# Shaping a minibinder against a dynein light chain

The surface covered by this binder combines a hydrophobic patch between helices, an acidic helical face beside it, and a loop near the N terminus. It belongs to the 18 kDa light chain of flagellar outer arm dynein from Chlamydomonas reinhardtii.

Target sequence: MAAKVDIFAANLPNLTDEEMDMCRKAFAMFDKDGSGTIDTKELRTALSALGQNPTEEDMFVMISQVDQDGSRCIEFKEFVRVIQINKQMSAKDADEADTLDAFVALGGNLDKTGRILVDKLRSICEEFELTVNVDRLVKDADRDLNGFLSYDEFRALLS

Starting binder, 74 residues: SEEAMRRLRRRFARALRSLPEDADVETARDLAMRVPPREIRETGLSREEVVRILEEHGQLVLFLRRLARERRQQ

Co-folded model of the target and the binder:
Amino acid sequence: MAAKVDIFAANLPNLTDEEMDMCRKAFAMFDKDGSGTIDTKELRTALSALGQNPTEEDMFVMISQVDQDGSRCIEFKEFVRVIQINKQMSAKDADEADTLDAFVALGGNLDKTGRILVDKLRSICEEFELTVNVDRLVKDADRDLNGFLSYDEFRALLS
Amino acid sequence: SEEAMRRLRRRFARALRSLPEDADVETARDLAMRVPPREIRETGLSREEVVRILEEHGQLVLFLRRLARERRQQ
Repeated sequence: MAAKVDIFAANLPNLTDEEMDMCRKAFAMFDKDGSGTIDTKELRTALSALGQNPTEEDMFVMISQVDQDGSRCIEFKEFVRVIQINKQMSAKDADEADTLDAFVALGGNLDKTGRILVDKLRSICEEFELTVNVDRLVKDADRDLNGFLSYDEFRALLS
Repeated sequence: SEEAMRRLRRRFARALRSLPEDADVETARDLAMRVPPREIRETGLSREEVVRILEEHGQLVLFLRRLARERRQQ
């Protein structure tokens, strides 16, 4: 039954053999009693040992996904899943490039100046038959209702 | 709560951005239909409303990613 698979985990990036070895070493460093688990409060320190520095909000989200029973104990397979989630979250540079290129495609500038027309966004969504209510989505981002989105408003819309 | 819905939407959008470049906008609905009930309950919204929000947002995210990448290839 495919319905039991966690769809948010289905597209997590695979780790290389070298990355997996680093995970094993970091986990062993904090599994002091050899129980096969580490405490959730040690998770940030373990991630820092691998060169990762997620925000506090990102930490909350990651812990909530792997410590579903509230035990505060994280097994190795859950630790690996946290690393995979964080690697996905750290793809911000690729996401920013896509956002900027879409902004430019809709009439903005590469230096993030300028504005894009909400009417153009609506037209493109209609042309491609998307089931999107552009006016509802834009209302939260463009409170002035002037028919334009700045780069920051456009970025917020996509987040 | 509203905070739970924001967290869910952010994670959903990030999951969609990890898909292959040729993933179509219909994939957004398929993934939105698979949100676990626990995450729905945390939002305080109906399943139908959560799915609608995620599908609409996800379709836009996937479409605009494709548009950006096509323009880069010119």

All structures here are computed, and every outcome is inferred from them rather than measured. Each candidate is compared with its parent, the best design so far. Target residues are labelled as such; all others are the binder's.

## The loop contacts and helix 4

Candidate 1 combines L8->F, R17->Q and L60->I. In helix 1, L8 touches target F8, while R17 pairs with target D95. In helix 4, L60 rests on target L157 and L158. Predicted binding deteriorates versus the parent. No reliable pose emerges, so the responsible change is unclear.

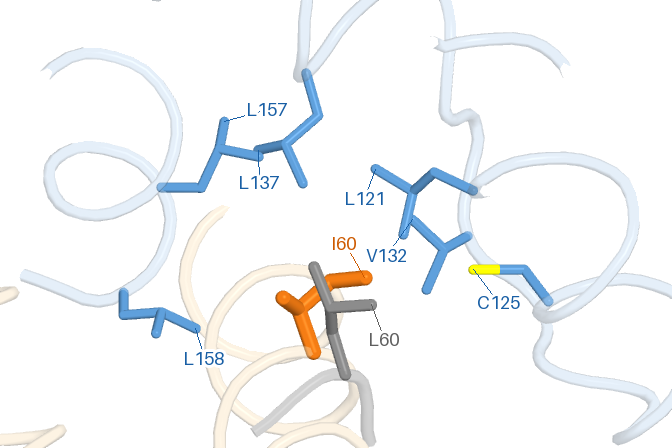
L60->I near target L137, L157 and L158, with the old side chain gray, the new one orange and target residues blue. Dashes in these pictures mark polar contacts in a single prediction; the text goes by what most predictions agree on, which may be fewer bonds.

Candidate 2 makes E39->F in helix 3 and E70->R in helix 4. E39 grazes target F8, and E70 has no consistent partner. With these in place, the modelled binder appears to underperform the parent. Its placement is too uncertain to reveal why.

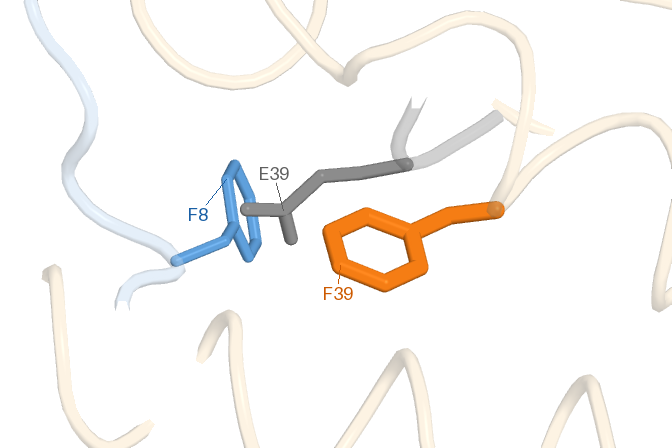
E39->F beside target F8.

Candidate 3 pairs E70->R with the loop change E21->P. Neither glutamate keeps contact with the target. This binder is expected to bind about as tightly as the parent, which is retained. P21 makes no lasting contact and R70 only brushes target F128. Since arginine is tolerated here, E39->F is the likelier cause of the preceding loss.

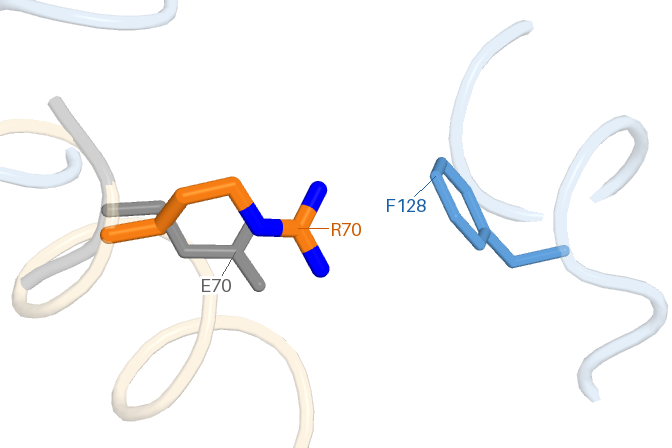
E70->R beside target F128.

## The acidic face

Candidate 4 carries R11->Q, L64->R and E70->R. R11 skims target F8, L64 in helix 4 lies against target F154 and L158, and E70 is unengaged. The predicted outcome for engagement is a large improvement, and this becomes the parent.

The binder shifts. Q11 meets target N11, R70 forms a salt bridge with target E127, and R64 gains a salt bridge to target D95 and a hydrogen bond to target T99 while still touching target L158. Arginine plausibly suits this boundary between nonpolar and acidic surfaces, although no change can be credited alone.

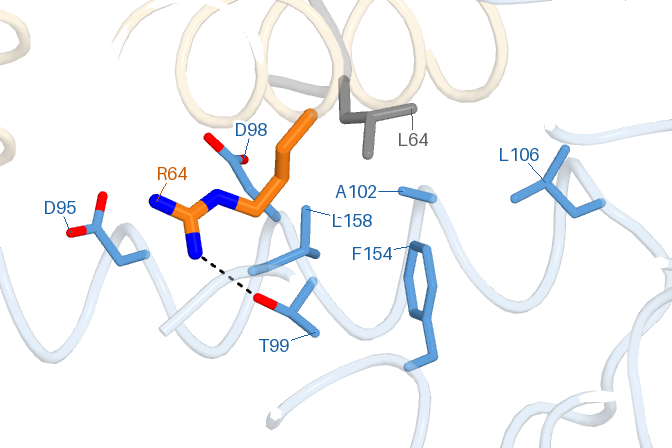
L64->R among target D95, D98, T99 and L158.

Candidate 5 makes R34->E in helix 2 and R71->Y in helix 4. R34 grazes target F8; R71 covers target D101, V104 and A105, pairing with the aspartate. Predicted binding improves over the parent, and both changes are kept. E34 has no steady partner, while Y71 covers the same patch without the salt bridge. A ring may suit this partly nonpolar surface, though the charge reversal at 34 could also contribute.

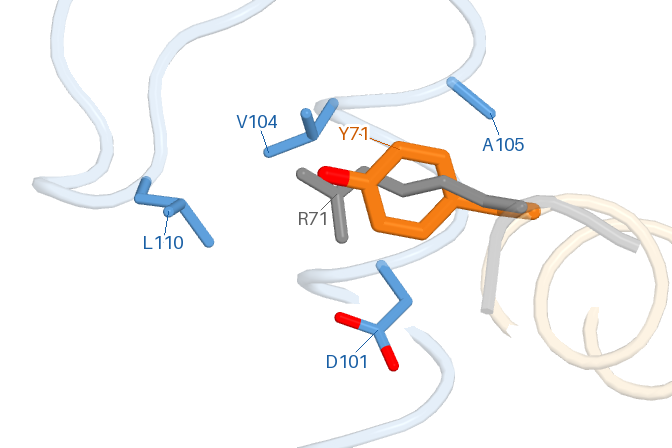
R71->Y against target D101, V104 and A105.

## The middle of helix 4

Candidate 6 combines Q59->K, L60->I and A68->Q. Q59 hydrogen bonds to target T131, L60 touches target V132 and L137, and A68 sits against target D98. The modelled binder appears to fall far short of the parent, with no dependable pose. Lysine cannot reproduce an amide's hydrogen bonding, and isoleucine branches close to the helix backbone. L60->I also occurs in candidate 1, making it suspect without isolating it.

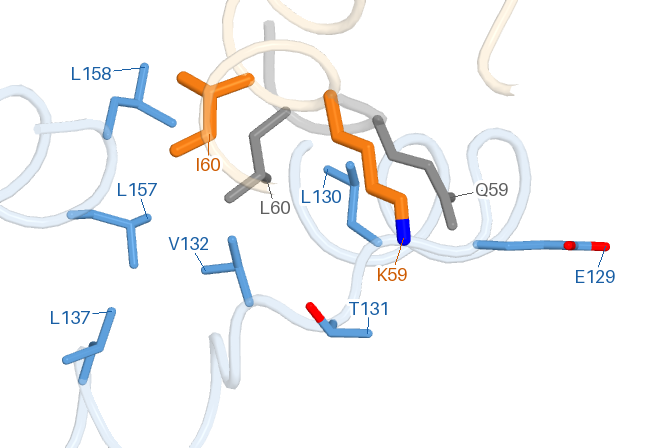
L60->I and Q59->K near target T131, V132 and L137.

Candidate 7 makes R64->L, L67->V and A68->E. R64 pairs with target D95, L67 nestles among target A102, A105, L106 and F128, and A68 meets target D98. This binder is expected to bind far less tightly than the parent. Its pose is unresolved, but removing a salt bridge, shortening a packing residue and placing acid beside acid could all hurt.

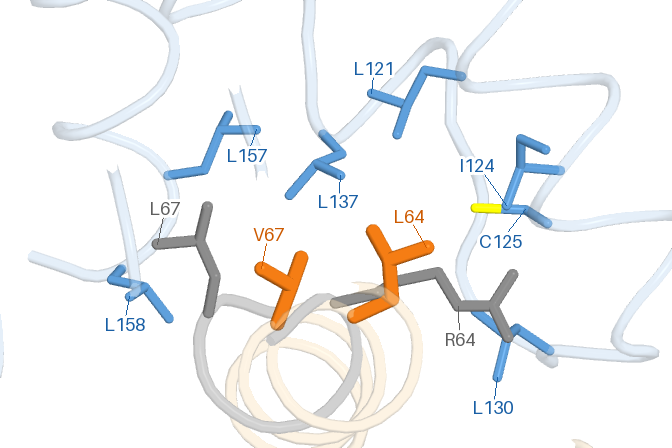
R64->L and L67->V near target L121, I124 and L130, with the old binder laid onto the new pose.

## Helix 1 and the hydrophobic patch

Candidate 8 alters helix 1 with R14->T and R17->H. R14 hydrogen bonds to the backbone of target N11; R17 touches target A91 and pairs with target D95. The computed outcome is essentially no change, and the parent stays. T14 meets target P13, K87 and A91, while H17 keeps only the alanine contact. New contacts, including R7 with target N11, may offset the lost salt bridge.

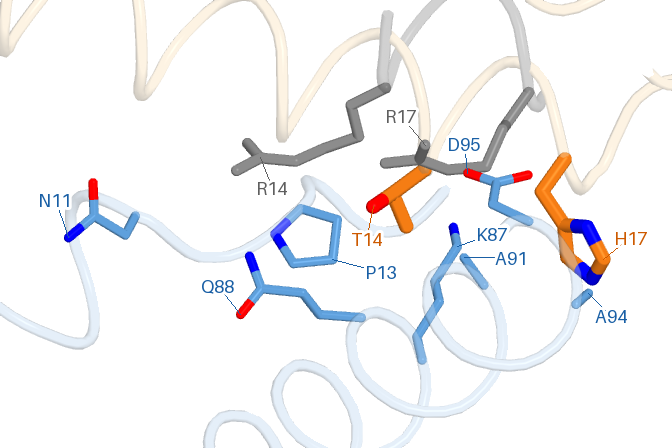
R14->T and R17->H near target N11, P13, A91 and D95.

Candidate 9 carries R10->Q, R14->K and F63->I. R10 has no regular partner, R14 contacts target N11, and F63 in helix 4 spans target L121, I124, C125, F128 and L130. Predicted binding deteriorates versus the parent. Q10 and K14 make only glancing contacts, and I63 misses target L121 and C125. Isoleucine may lack the necessary reach, though losing the R14 hydrogen bond could also matter.

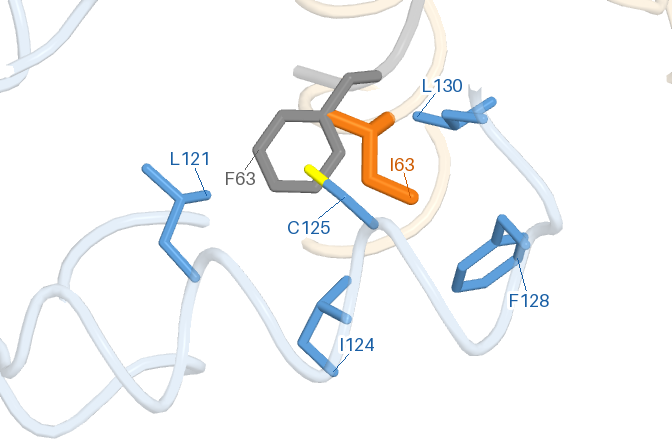
F63->I among target L121, I124, C125, F128 and L130.

Candidate 10 makes only F63->M, replacing the ring on that same patch. With methionine in place, the modelled binder appears to slightly outbind the parent, and replaces it. M63 touches target L121, F128 and L130, while L67 gains target I124 and loses target F128. A flexible, unbranched chain may settle more easily here while still reaching target L121, as isoleucine does not.

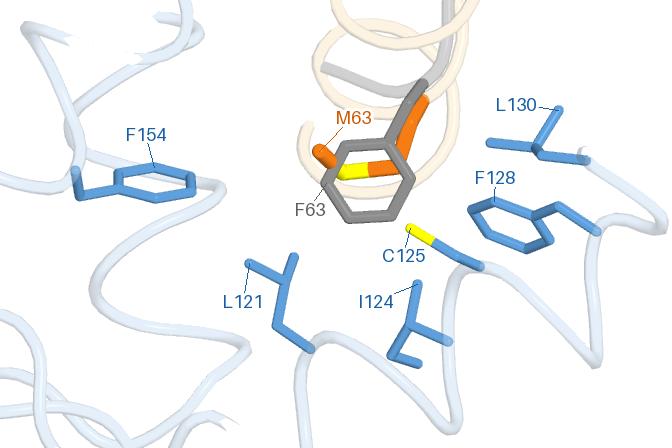
F63->M among target L121, F128 and L130.

## Polar contacts along helix 4

Candidate 11 combines Q11->F, E34->W and Q59->Y. Q11 hydrogen bonds to the backbone of target F8, E34 skims target K4 and F8, and Q59 bonds to both backbone and side chain of target T131. The predicted outcome is a loss against the parent. F11 and Y59 keep contact but lose those hydrogen bonds, and W34 hardly engages. Aromatic bulk seems a poor substitute for the amides.

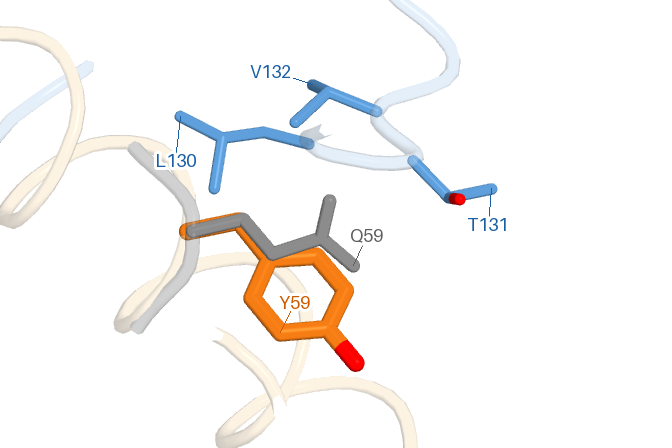
Q59->Y beside target L130, T131 and V132.

Candidate 12 makes R64->P and Y71->R. R64 engages target D95, D98, T99 and L158, and Y71 covers target D101, V104 and A105. Predicted binding deteriorates sharply versus the parent. R71 regains its salt bridge to target D101, but P64 merely touches target D98, A102 and L158. Besides forfeiting arginine's polar bonds, proline probably distorts helix 4.

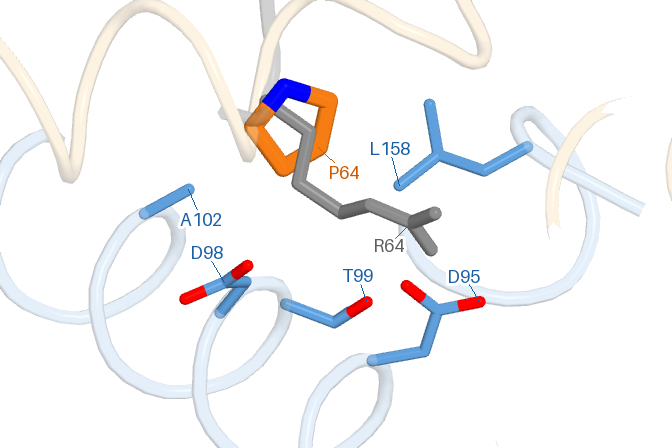
R64->P near target D95, D98, A102 and L158.

Candidate 13 carries Q11->E, R64->Q and Y71->R, replacing the same two helix 4 residues and the glutamine bonded to target F8. The modelled binder appears to underperform the parent. E11 loses that hydrogen bond, and R71 pairs with target D101. Q64 bonds to the backbone of target D98, but neither it nor R17 forms a salt bridge with target D95. The milder loss than with proline fits an intact helix that lacks a useful charge.

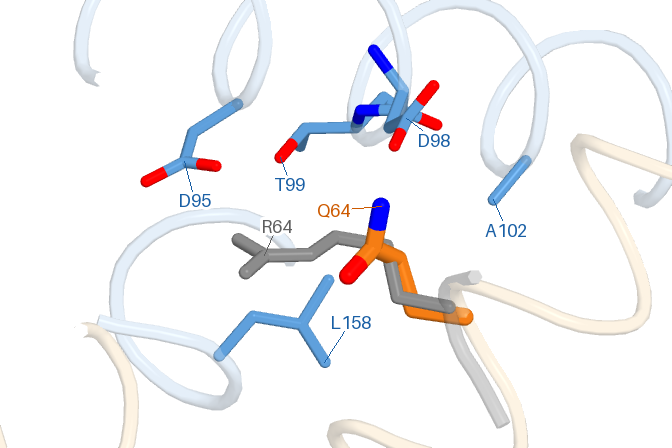
R64->Q near target D95, D98 and T99.

## Around the target's termini

Candidate 14 makes E34->V and H57->N. E34 brushes target K4 and F8, and H57 in helix 4 rests on target L158 and S159. This binder is expected to bind less tightly than the parent. V34 meets target K4, but N57 scarcely reaches the target's C terminus, suggesting that this position needs a larger side chain.

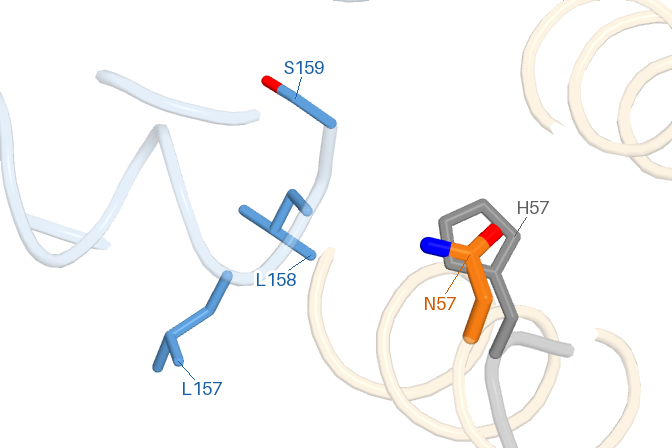
H57->N beside target L157, L158 and S159.

Candidate 15 combines F12->Y, L31->V and R64->Y. F12 in helix 1 touches target F8, L31 in helix 2 touches target I7, and R64 bonds to target D95 and T99. The computed outcome is weaker engagement than the parent's. Y12 only grazes target I7, V31 keeps its contact, and Y64 hydrogen bonds to target D95. A neutral bond may not replace the salt bridge, and the lost packing at 12 may add to the cost.

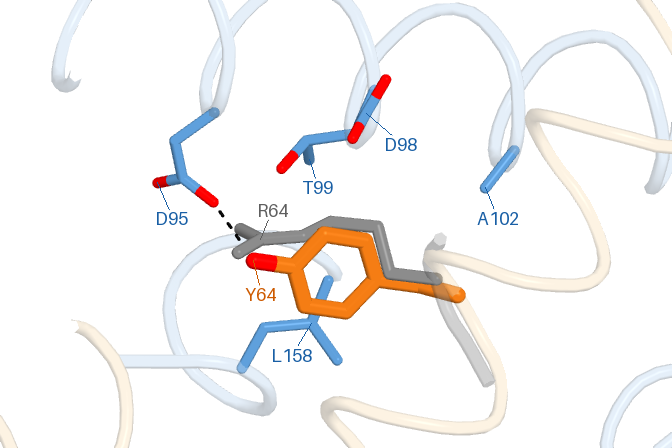
R64->Y near target D95, D98 and L158.

Candidate 16 makes S18->E in helix 1, where serine has no lasting target contact. Predicted binding holds steady, and the parent is retained. E18 forms a salt bridge with target K87, but R10 approaches the like-charged target K92 and H57 loses its packing. These effects may cancel.

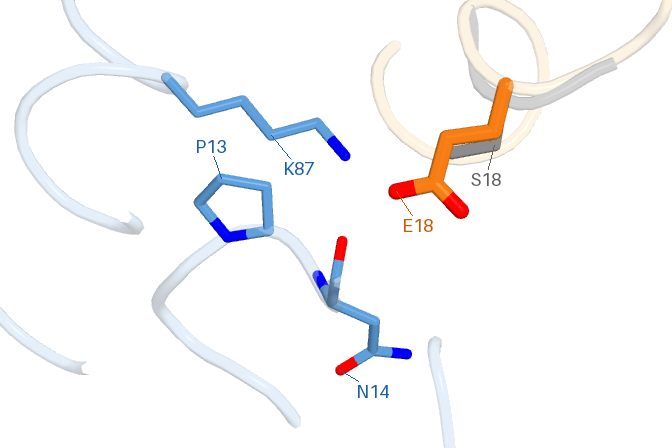
S18->E near target P13, N14 and K87.

Candidate 17 makes L19->Y and H57->F. L19 lies in a loop without a steady partner, and H57 touches target L158 and S159. The modelled binder appears to outbind the parent slightly, and both changes are kept. Y19 remains unengaged, F57 retains histidine's contacts, and L60 gains target L157. A nonpolar ring may suit the nearby leucines, consistent with the asparagine result, though neither change is isolated.

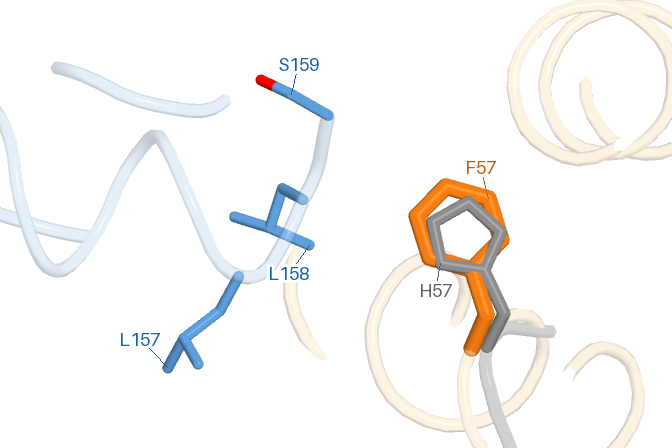
H57->F beside target L157, L158 and S159.

## The whole interface

Candidate 17 is the best design overall and is predicted to bind far better than the start. It carries R11->Q, L19->Y, R34->E, H57->F, F63->M, L64->R, E70->R and R71->Y.

Final sequence: SEEAMRRLRRQFARALRSYPEDADVETARDLAMEVPPREIRETGLSREEVVRILEEFGQLVLMRRRLARRYRQQ

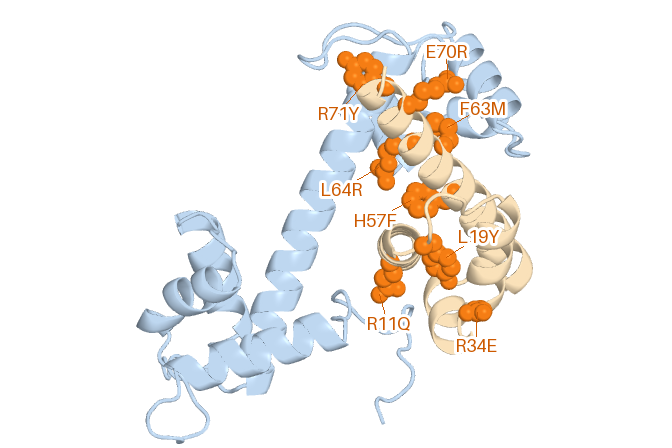
The final complex, with the target pale blue, the binder pale orange and side chains that differ from the start as orange spheres.

The predictions favor an unbroken helix 4 that matches both kinds of target surface. Its nonpolar contacts use rings at 57 and 71, leucines at 60 and 67, and a long side chain at 63, where methionine narrowly leads phenylalanine. Its polar contacts join Q59 to target T131, R64 to target D95 and T99, R70 to target E127, and R72 to target D98 and D101. From helix 1, Q11 and F12 hold target F8.

The predictions disfavor designs with proline or other neutral replacements for R64, beta-branched residues at 60, 63 or 67, larger residues at 68, asparagine at 57, or aromatics in place of Q11 and Q59. Most of these preferences come from combined changes, so each remains an inference.